# A Three-Helix Binder on the Flagellar Chaperone FliS

## The starting design and its seat

The target is FliS, a bacterial flagellar export chaperone that holds flagellin subunits before they are exported.

Target, FliS: MEPRNSYSAPRGYKPPPPPAVERNRPNAYLESAVLSAPREQLLLMLFDGALRFIEAGKTRLEARQYLEAEKSFLSARNIVTELMQSQQPSIGEAYGGLIALYRFALERLARAGLEKSATLAEEGAKVLSDLRATWAEAIAAAKTAPASSVL

Starting design, an 88-residue minibinder: SSSSSLASMSPEEQEEAFNKEAANFVKLIDYYIEKIENIPEDDKEKRAEALEGLSEVQRFFVLFVALASPKLGDPFTEEYREFFRKAL

Backbone model:
């Protein structure tokens, strides 16, 4: 199968310049950070995204906006599913442990929407927040570890 | 010192030791998950206490996995493992 040379798009077509961003929106900054971020930053950003969706879902539960709360928890669950899919099964017994933690969070988030329970959302968020904190600790330690520490 | 024991092992012995320790962590994780699931949802104090126990176990487990990745394999994709190797 040959590539299609009809994609000589430079002739005649010029994309418009990006619009000047006048509003206080973090979208352009966030998109640039994601495109340039090392893999470990992307991991932490995924956790942060999931946690923000959980917080939005809890706020919607409090406001009795139950359909919007479920959408927020679904968005968080989609991110956690991505985290699960990034796990290497070749790590043997450790794979089961990481998957169990993600599945616990997923179950809590699904039930939080169905049962309209901020408590269940908080339990799922705690597992994810603790995972994020520990991965961040490991990443920071790897960057600042002394080169010759033997003990 | 456990580092001297690890340095004297063949790769197969290192993998077996890693999996044995990982299995111990998995048993603890499953224990706390089951414990939380058996505490009534309205007993918030006992559920919070059990969640804190899970938090401690998962912290040590995830550190164990993160620190062992260069020797046995990566919990994440190969690109993520490369990050940990460069940082070490």
């Amino acid at each position: 199968m040959e590539p299609r040379n009809s994609y000589s798009a430079p002739r005649g077509y010029k994309p418009p310049p990006p619009p000047a961003v006048e509003r206080n929106r973090p979208n352009a900054y966030l998109e640039s950070a994601v495109l340039s971020a090392p893999r470990e930053q992307l991991l932490l950003m995924l956790f942060d995204g999931a946690l923000r969706f959980i917080e939005a879902g809890k706020t919607r539960l409090e406001a009795r906006q139950y359909l919007e709360a479920e959408k927020s928890f679904l968005s968080a669950r989609n991110i956690v599913t991505e985290l699960m899919q990034s796990q290497q099964p070749s790590i043997g017994e450790a794979y089961g442990g990481l998957i169990a933690l993600y599945r616990f969070a997923l179950e809590r988030l699904a039930r939080a929407g169905l049962e309209k329970s901020a408590t269940l959302a908080e339990e799922g968020a705690k597992v994810l927040s603790d995972l994020r904190a520990t991965w961040a600790e490991a990443i920071a330690a790897a960057k600042t570890a002394p080169a010759s520490s033997v003990l | 010192s456990s580092s001297s024991s690890l340095a004297s092992m063949s790769p197969e012995e290192q993998e077996e030791a890693f999996n044995k320790e990982a299995a111990n962590f998995v048993k603890l994780i499953d224990y706390y998950i089951e414990k939380i699931e058996n505490i009534p949802e309205d007993d918030k104090e006992k559920r919070a206490e059990a969640l804190e126990g899970l938090s401690e176990v998962q912290r040590f487990f995830v550190l164990f996995v993160a620190l062992a990745s260069p020797k046995l394999g990566d919990p994440f994709t190969e690109e993520y493992r490369e990050f940990f190797r460069k940082a070490l």

Every structure here is computed, and the binding effects are predictions scored on modelled interfaces; nothing is measured, and whether any of these designs binds is unknown.

The starting design sets two helices against the target. Helix 1 lays a greasy stripe, Phe18, Ile29, Ile33 and Ile36, along the target's Ala94, Gly97, Ala100, Leu101 and Phe104. Near its start, the binder's Asn19 hydrogen-bonds to the backbone of the target's Glu93. Helix 2 runs alongside: its Phe61 sits among the target's Ala94, Gly97, Leu98 and Leu101, while its Val62 and Leu63 meet Thr134, Trp135 and Ala138. Salt bridges line the rim, from the binder's Glu41, Arg47, Glu52 and Arg59 to the target's Arg111, Glu123, Lys126 and Glu137. Helix 3 makes fewer contacts.

## Where the two helices end

Where F18Y, L67F, D74N and E79A are made together in trial 1, this binder's affinity is predicted to climb, and the four swaps are carried into the working design. On helix 1, Phe18 rests on the target's Ala94; as tyrosine it hydrogen-bonds to the backbone of Ile91. Near the end of helix 2, Leu67 has no steady contact, whereas phenylalanine reaches Ala138 and Ala142. Residue 74, in the loop before helix 3, and residue 79, on helix 3, make only faint contacts before or after. Larger aromatic surface and one new polar contact probably help, but the swaps arrive together and none can be credited alone.

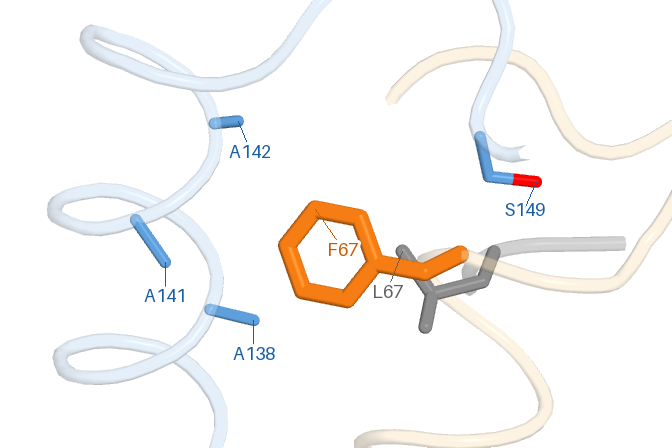
L67F beside the target's Ala138, Ala141, Ala142 and Ser149, with the old side chain in gray, the new one in orange and the target's residues in blue. Dashes in these pictures mark polar contacts in a single prediction; the text counts only contacts that most of the models share.

## The middle of helix 2

In trial 2, the pair L6R and S55T is likely a wash by prediction, so the working design stands. Residue 6 lies in the binder's leading loop and touches nothing steadily in either form. Ser55, midway along helix 2, hydrogen-bonds to the target's Asp130. Threonine keeps that bond and adds contact with Lys126 and Val127. The likely reason for so little change is that the hydroxyl, the part that matters to Asp130, is still there.

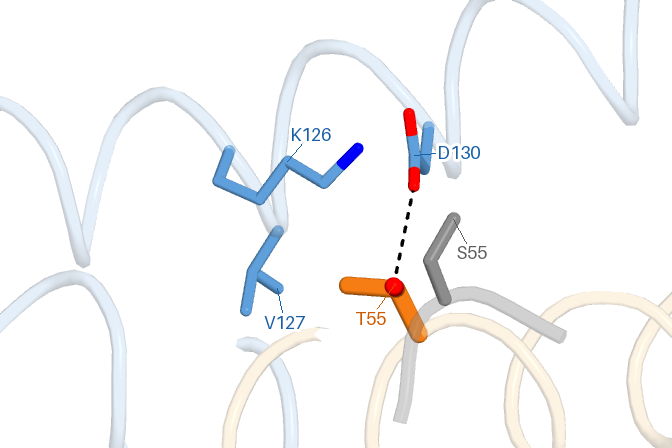
S55T beside the target's Lys126, Val127 and Asp130.

Per the run, R47Q with T77G in trial 3 appears to compromise binding, and neither swap is kept. Arg47, near the start of helix 2, forms a salt bridge with the target's Glu123, although the target's Arg108, also positive, is close by. Glutamine has no charge and only grazes Glu123. On helix 3, Thr77 rests against the target's Gln88, a contact that glycine mostly gives up. Losing the charge pair may be the larger cost, though the trial does not separate the two.

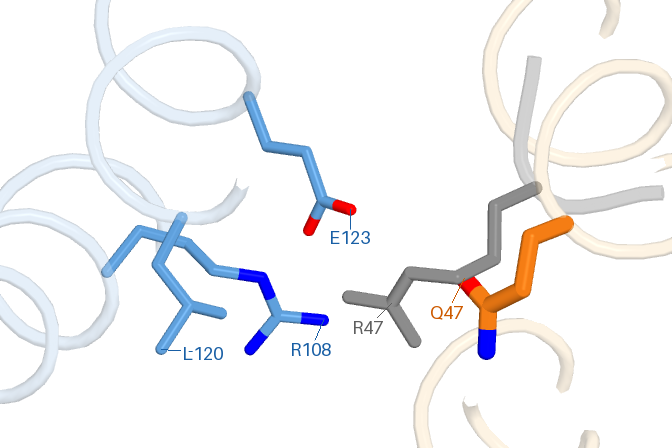
R47Q beside the target's Arg108, Leu120 and Glu123.

Trial 4 combines Q58I and F84Q, which leave the binder a stronger binder by prediction; both join the working design. Gln58, on helix 2, lies against the target's Leu101 and Asp130 and hydrogen-bonds to the backbone of Val127. Isoleucine gives up that bond but covers Leu101, Val127, Asp130 and Leu131. On helix 3, Phe84 touches the target's Val34, Leu42 and Leu46, and glutamine leaves them all. The gain comes despite that loss, so a greasy side chain facing Leu101 and Leu131 is a plausible source, though not an isolated one.

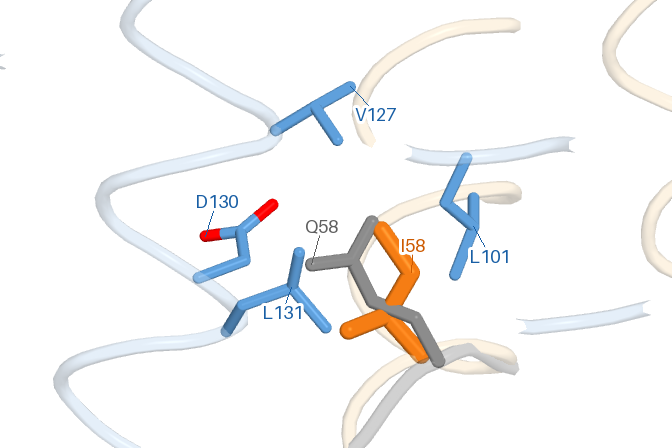
Q58I beside the target's Leu101, Val127, Asp130 and Leu131.

## Helix 1 and the turn after helix 2

What A23G and P70L do to binding in trial 5 is, by prediction, leave it as is, and the working design does not change. Residue 23, on helix 1, only skims the target's Glu93 as alanine or as glycine. Pro70, in the loop after helix 2, has no steady contact; leucine there reaches the target's Ala142, while the binder's Phe67 lets go of that same residue as the complex resettles. One greasy contact seems to be traded for another.

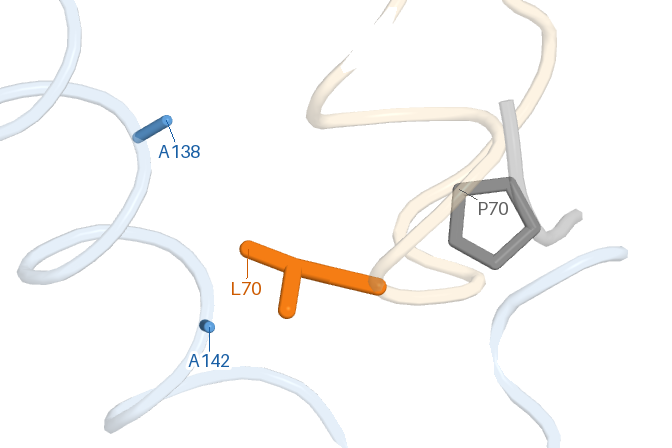
P70L beside the target's Ala138 and Ala142, with the old binder laid onto the new pose.

Where V26T and S55K are made in trial 6, this binder's affinity is predicted to slip, and the swaps are dropped. Val26, on helix 1, lies against the target's Gly96 and Gly97. Threonine stays on Gly97 and hydrogen-bonds to its backbone, but leaves Gly96. Lys55 still touches Asp130 without the hydrogen bond that serine makes. Nearby, Tyr18 loses its packing against Ile91, and Asn19 its bond to the backbone of Glu93. A more polar side chain may suit the glycine surface less well, but lysine could share the blame.

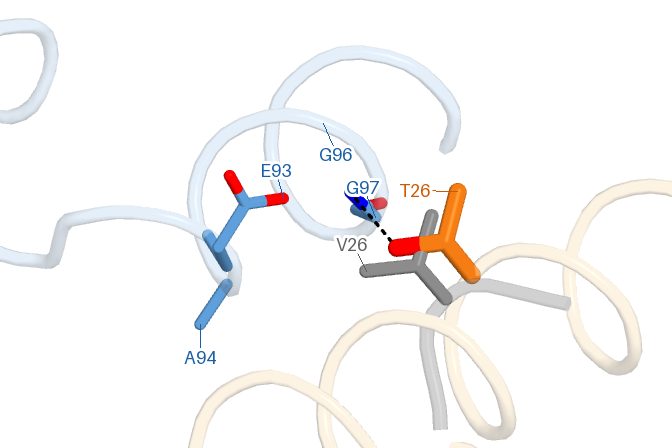
V26T beside the target's Glu93, Ala94, Gly96 and Gly97.

In trial 7, the pair I33G and R59T is likely a severe setback by prediction, and the working design is kept. Ile33, in the middle of helix 1, fills the space by the target's Ala100 and Phe104. Arg59, on helix 2, pairs with the target's Glu137. The model does not settle on a reliable placement for this variant, so its new contacts cannot be read. Glycine has no side chain to cover Phe104 and threonine has no charge for Glu137; either loss, or both, could be responsible.

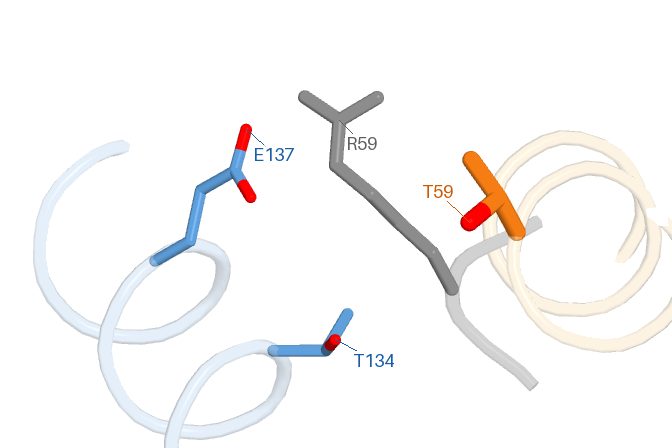
R59T beside the target's Thr134 and Glu137, with the variant laid onto the earlier design's pose.

## Helix 2 and its charged rim

Per the run, I58M, N74G, P75G and F76L together appear to compromise binding in trial 8, and none is adopted. Met58 touches the same four target residues as Ile58: Leu101, Val127, Asp130 and Leu131. At the start of helix 3, Pro75 now rests on the target's Ser149, and glycine ends that contact. Residues 74 and 76 have no steady contact in either form. The complex moves somewhat, but the contacts do not explain the predicted loss.

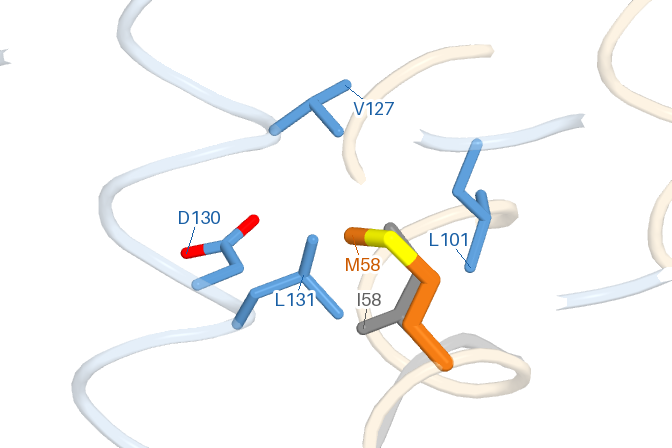
I58M beside the target's Leu101, Val127, Asp130 and Leu131.

Trial 9 brings E52D, L54A, F61H and K71E, which leave the binder a far weaker binder by prediction; the working design stands. On helix 2, Asp52 keeps the salt bridge to the target's Lys126, while Ala54 is too short to hold Leu54's contact with Leu101. His61 hydrogen-bonds to the backbones of Ala94 and Leu98 but no longer covers Leu101. Residue 71, in the following loop, gains only a glancing touch on Pro89. The binder's Lys44 picks up Thr119, yet Tyr18, Asn19 and Val26 lose contacts on helix 1. Less greasy cover over Leu101 is the likeliest common thread.

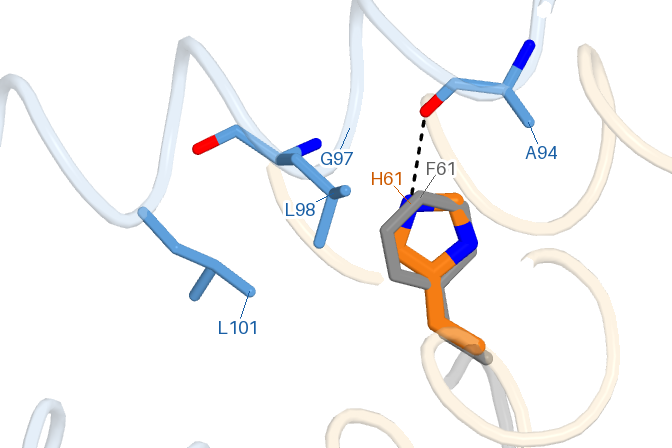
F61H beside the target's Ala94, Gly97, Leu98 and Leu101.

What E37Y, K44M, R47Y and F61A do to binding in trial 10 is, by prediction, weaken it drastically, and the working design is retained. Before the swaps, Glu37 on helix 1 sits near the target's Glu107, an unfavorable match of charges. On helix 2, Lys44 brushes Thr119, Arg47 pairs with Glu123, and Phe61 fills its greasy place. Again the model gives no dependable placement, so nothing can be said about new contacts. The swaps remove both the charge at 47 and the large ring at 61, and their shares cannot be told apart.

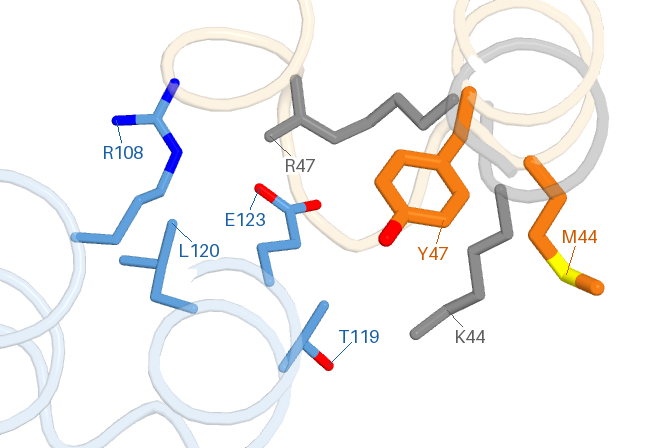
R47Y and K44M beside the target's Arg108, Thr119, Leu120 and Glu123, with the variant laid onto the earlier design's pose.

Where E37N and E41R are made in trial 11, this binder's affinity is predicted to be preserved, and the working design stays as it is. Asn37 hydrogen-bonds to the target's Arg108. Glu41, in the loop between helices 1 and 2, pairs with Arg111 but sits near the like-charged Glu115. Arginine reverses this: it pairs with Glu115, sits near Arg111, and also reaches Ser117 and Leu120. With both charges on the target here, either sign probably finds a partner.

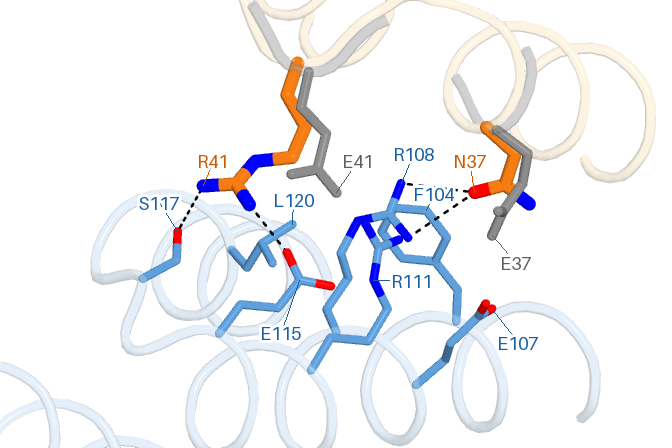
E41R and E37N beside the target's Phe104, Glu107, Arg108, Arg111, Glu115, Ser117 and Leu120, with the old binder laid onto the new pose.

## The greasy groove and its edges

In trial 12, the pair F61Q and P75W is likely a heavy setback by prediction, and it is not carried forward. Gln61 hydrogen-bonds to the backbone of the target's Ala94 and still touches Gly97 and Leu98, but loses Leu101. Trp75 leaves Ser149 for Ile91, where Tyr18 gives up both its packing and its hydrogen bond. A polar side chain at 61 probably fits this greasy groove poorly, though tryptophan may add to the harm.

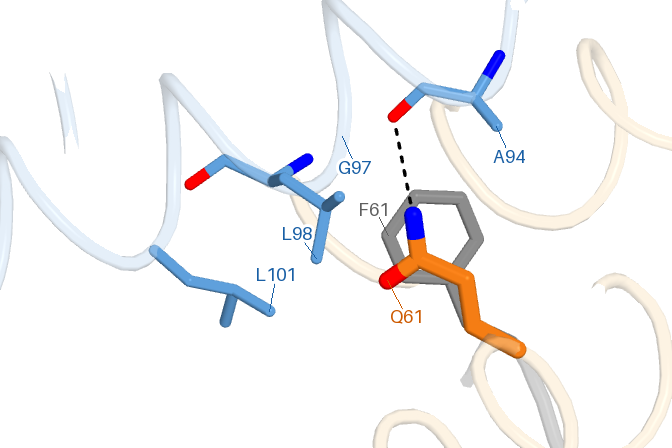
F61Q beside the target's Ala94, Gly97, Leu98 and Leu101.

Per the run, F67N with F76A in trial 13 appears to be neutral, and the working design is unchanged. Phe67 lies on the target's Ala138, Ala141 and Ala142; asparagine touches none of them steadily. Residue 76 has no steady contact either way. The small alanine patch seems to offer little that the binder depends on, which also casts doubt on how much L67F gives in trial 1.

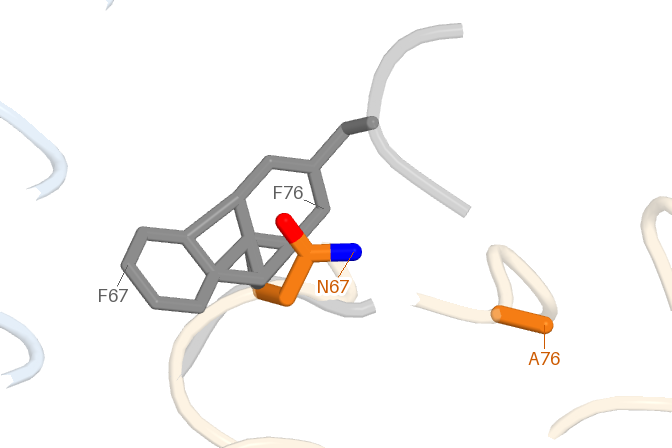
F76A and F67N, with the old binder laid onto the new pose and no target residue close enough to be drawn.

Trial 14 pairs A22V with N74Q, and they leave the binder a weaker binder by prediction, so the working design holds. Residue 22, on helix 1, touches the target's Glu93 and Ala94 both as alanine and as valine. Residue 74 has no steady contact in either form. Around them, however, Tyr18 loses Ile91 and Asn19 loses its bond to the backbone of Glu93. The bulkier valine may crowd this close-fitting stretch.

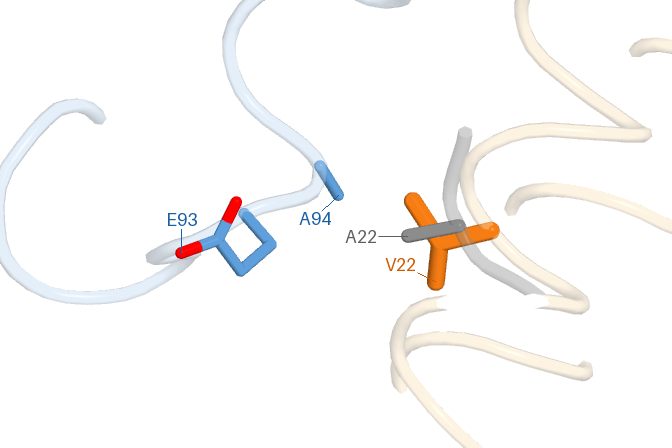
A22V beside the target's Glu93 and Ala94.

What N74S and P75G do to binding in trial 15 is, by prediction, leave it as is, and the working design remains. Residue 74 stays free of steady contact, and Gly75 gives up Ser149. That lone contact at the edge seems to matter little.

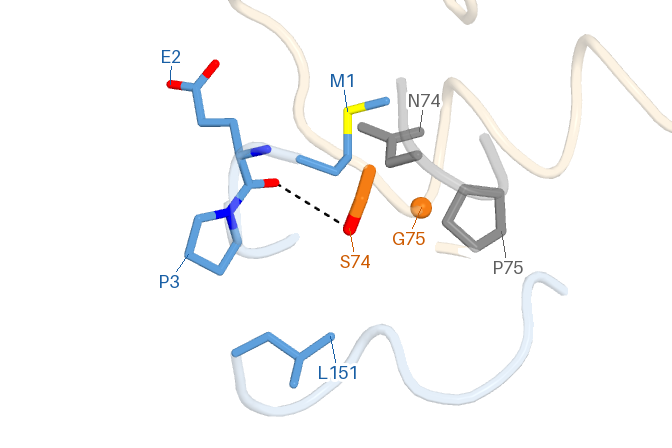
P75G and N74S near the target's Met1, Glu2, Pro3 and Leu151, with the old binder laid onto the new pose.

Where V26T and P75F are made in trial 16, this binder's affinity is predicted to slip, and the working design is kept. Thr26 again bonds to the backbone of Gly97 and leaves Gly96, and Tyr18 and Asn19 again lose their contacts with Ile91 and Glu93. Phe75 trades Ser149 for Ala142. V26T is the swap shared with trial 6, which makes it the likelier cause.

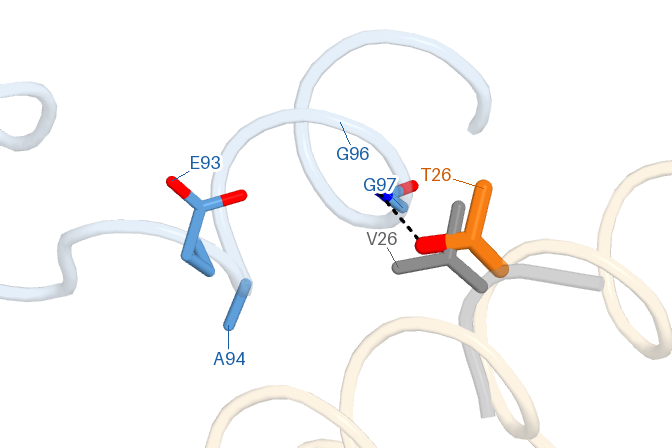
V26T beside the target's Glu93, Ala94, Gly96 and Gly97.

## The finished interface

The best design overall is the one set in trial 4, carrying F18Y, Q58I, L67F, D74N, E79A and F84Q. It is predicted to be a far stronger binder than the starting design.

Final design: SSSSSLASMSPEEQEEAYNKEAANFVKLIDYYIEKIENIPEDDKEKRAEALEGLSEVIRFFVLFVAFASPKLGNPFTEAYREFQRKAL

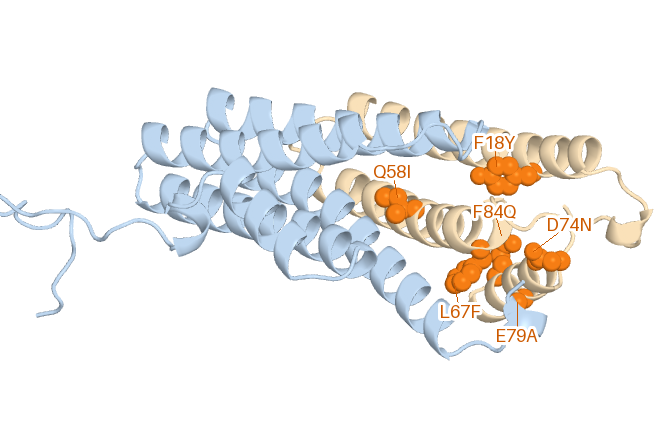
The whole final complex, with the target in pale blue, the binder in pale orange and the side chains that differ from the start as orange spheres.

## What this target wants from a binder

The predictions favor a greasy core. Position 61 wants a large, nonpolar ring against Ala94, Gly97, Leu98 and Leu101: histidine, alanine and glutamine all coincide with large predicted losses, though always alongside other swaps. Position 58 appears to suit isoleucine better than glutamine, and positions 33 and 54 probably need their bulk by Phe104 and Leu101.

Where helix 1 runs close to the target, small and nonpolar looks best: alanine at 22 and valine at 26, leaving Tyr18 and Asn19 free to reach the backbones of Ile91 and Glu93. On the rim, a positive charge at 47 for Glu123 is worth keeping, and probably one at 59 for Glu137. Position 55 accepts serine or threonine beside Asp130, while lysine is doubtful. Position 41 tolerates either charge.

The edges seem forgiving: positions 67 and 75 can lose their contacts at no clear predicted cost. What to avoid is polar or shortened side chains in the groove, and added bulk where helix 1 sits tight. A new hydrogen bond there does not appear to repay lost greasy contact.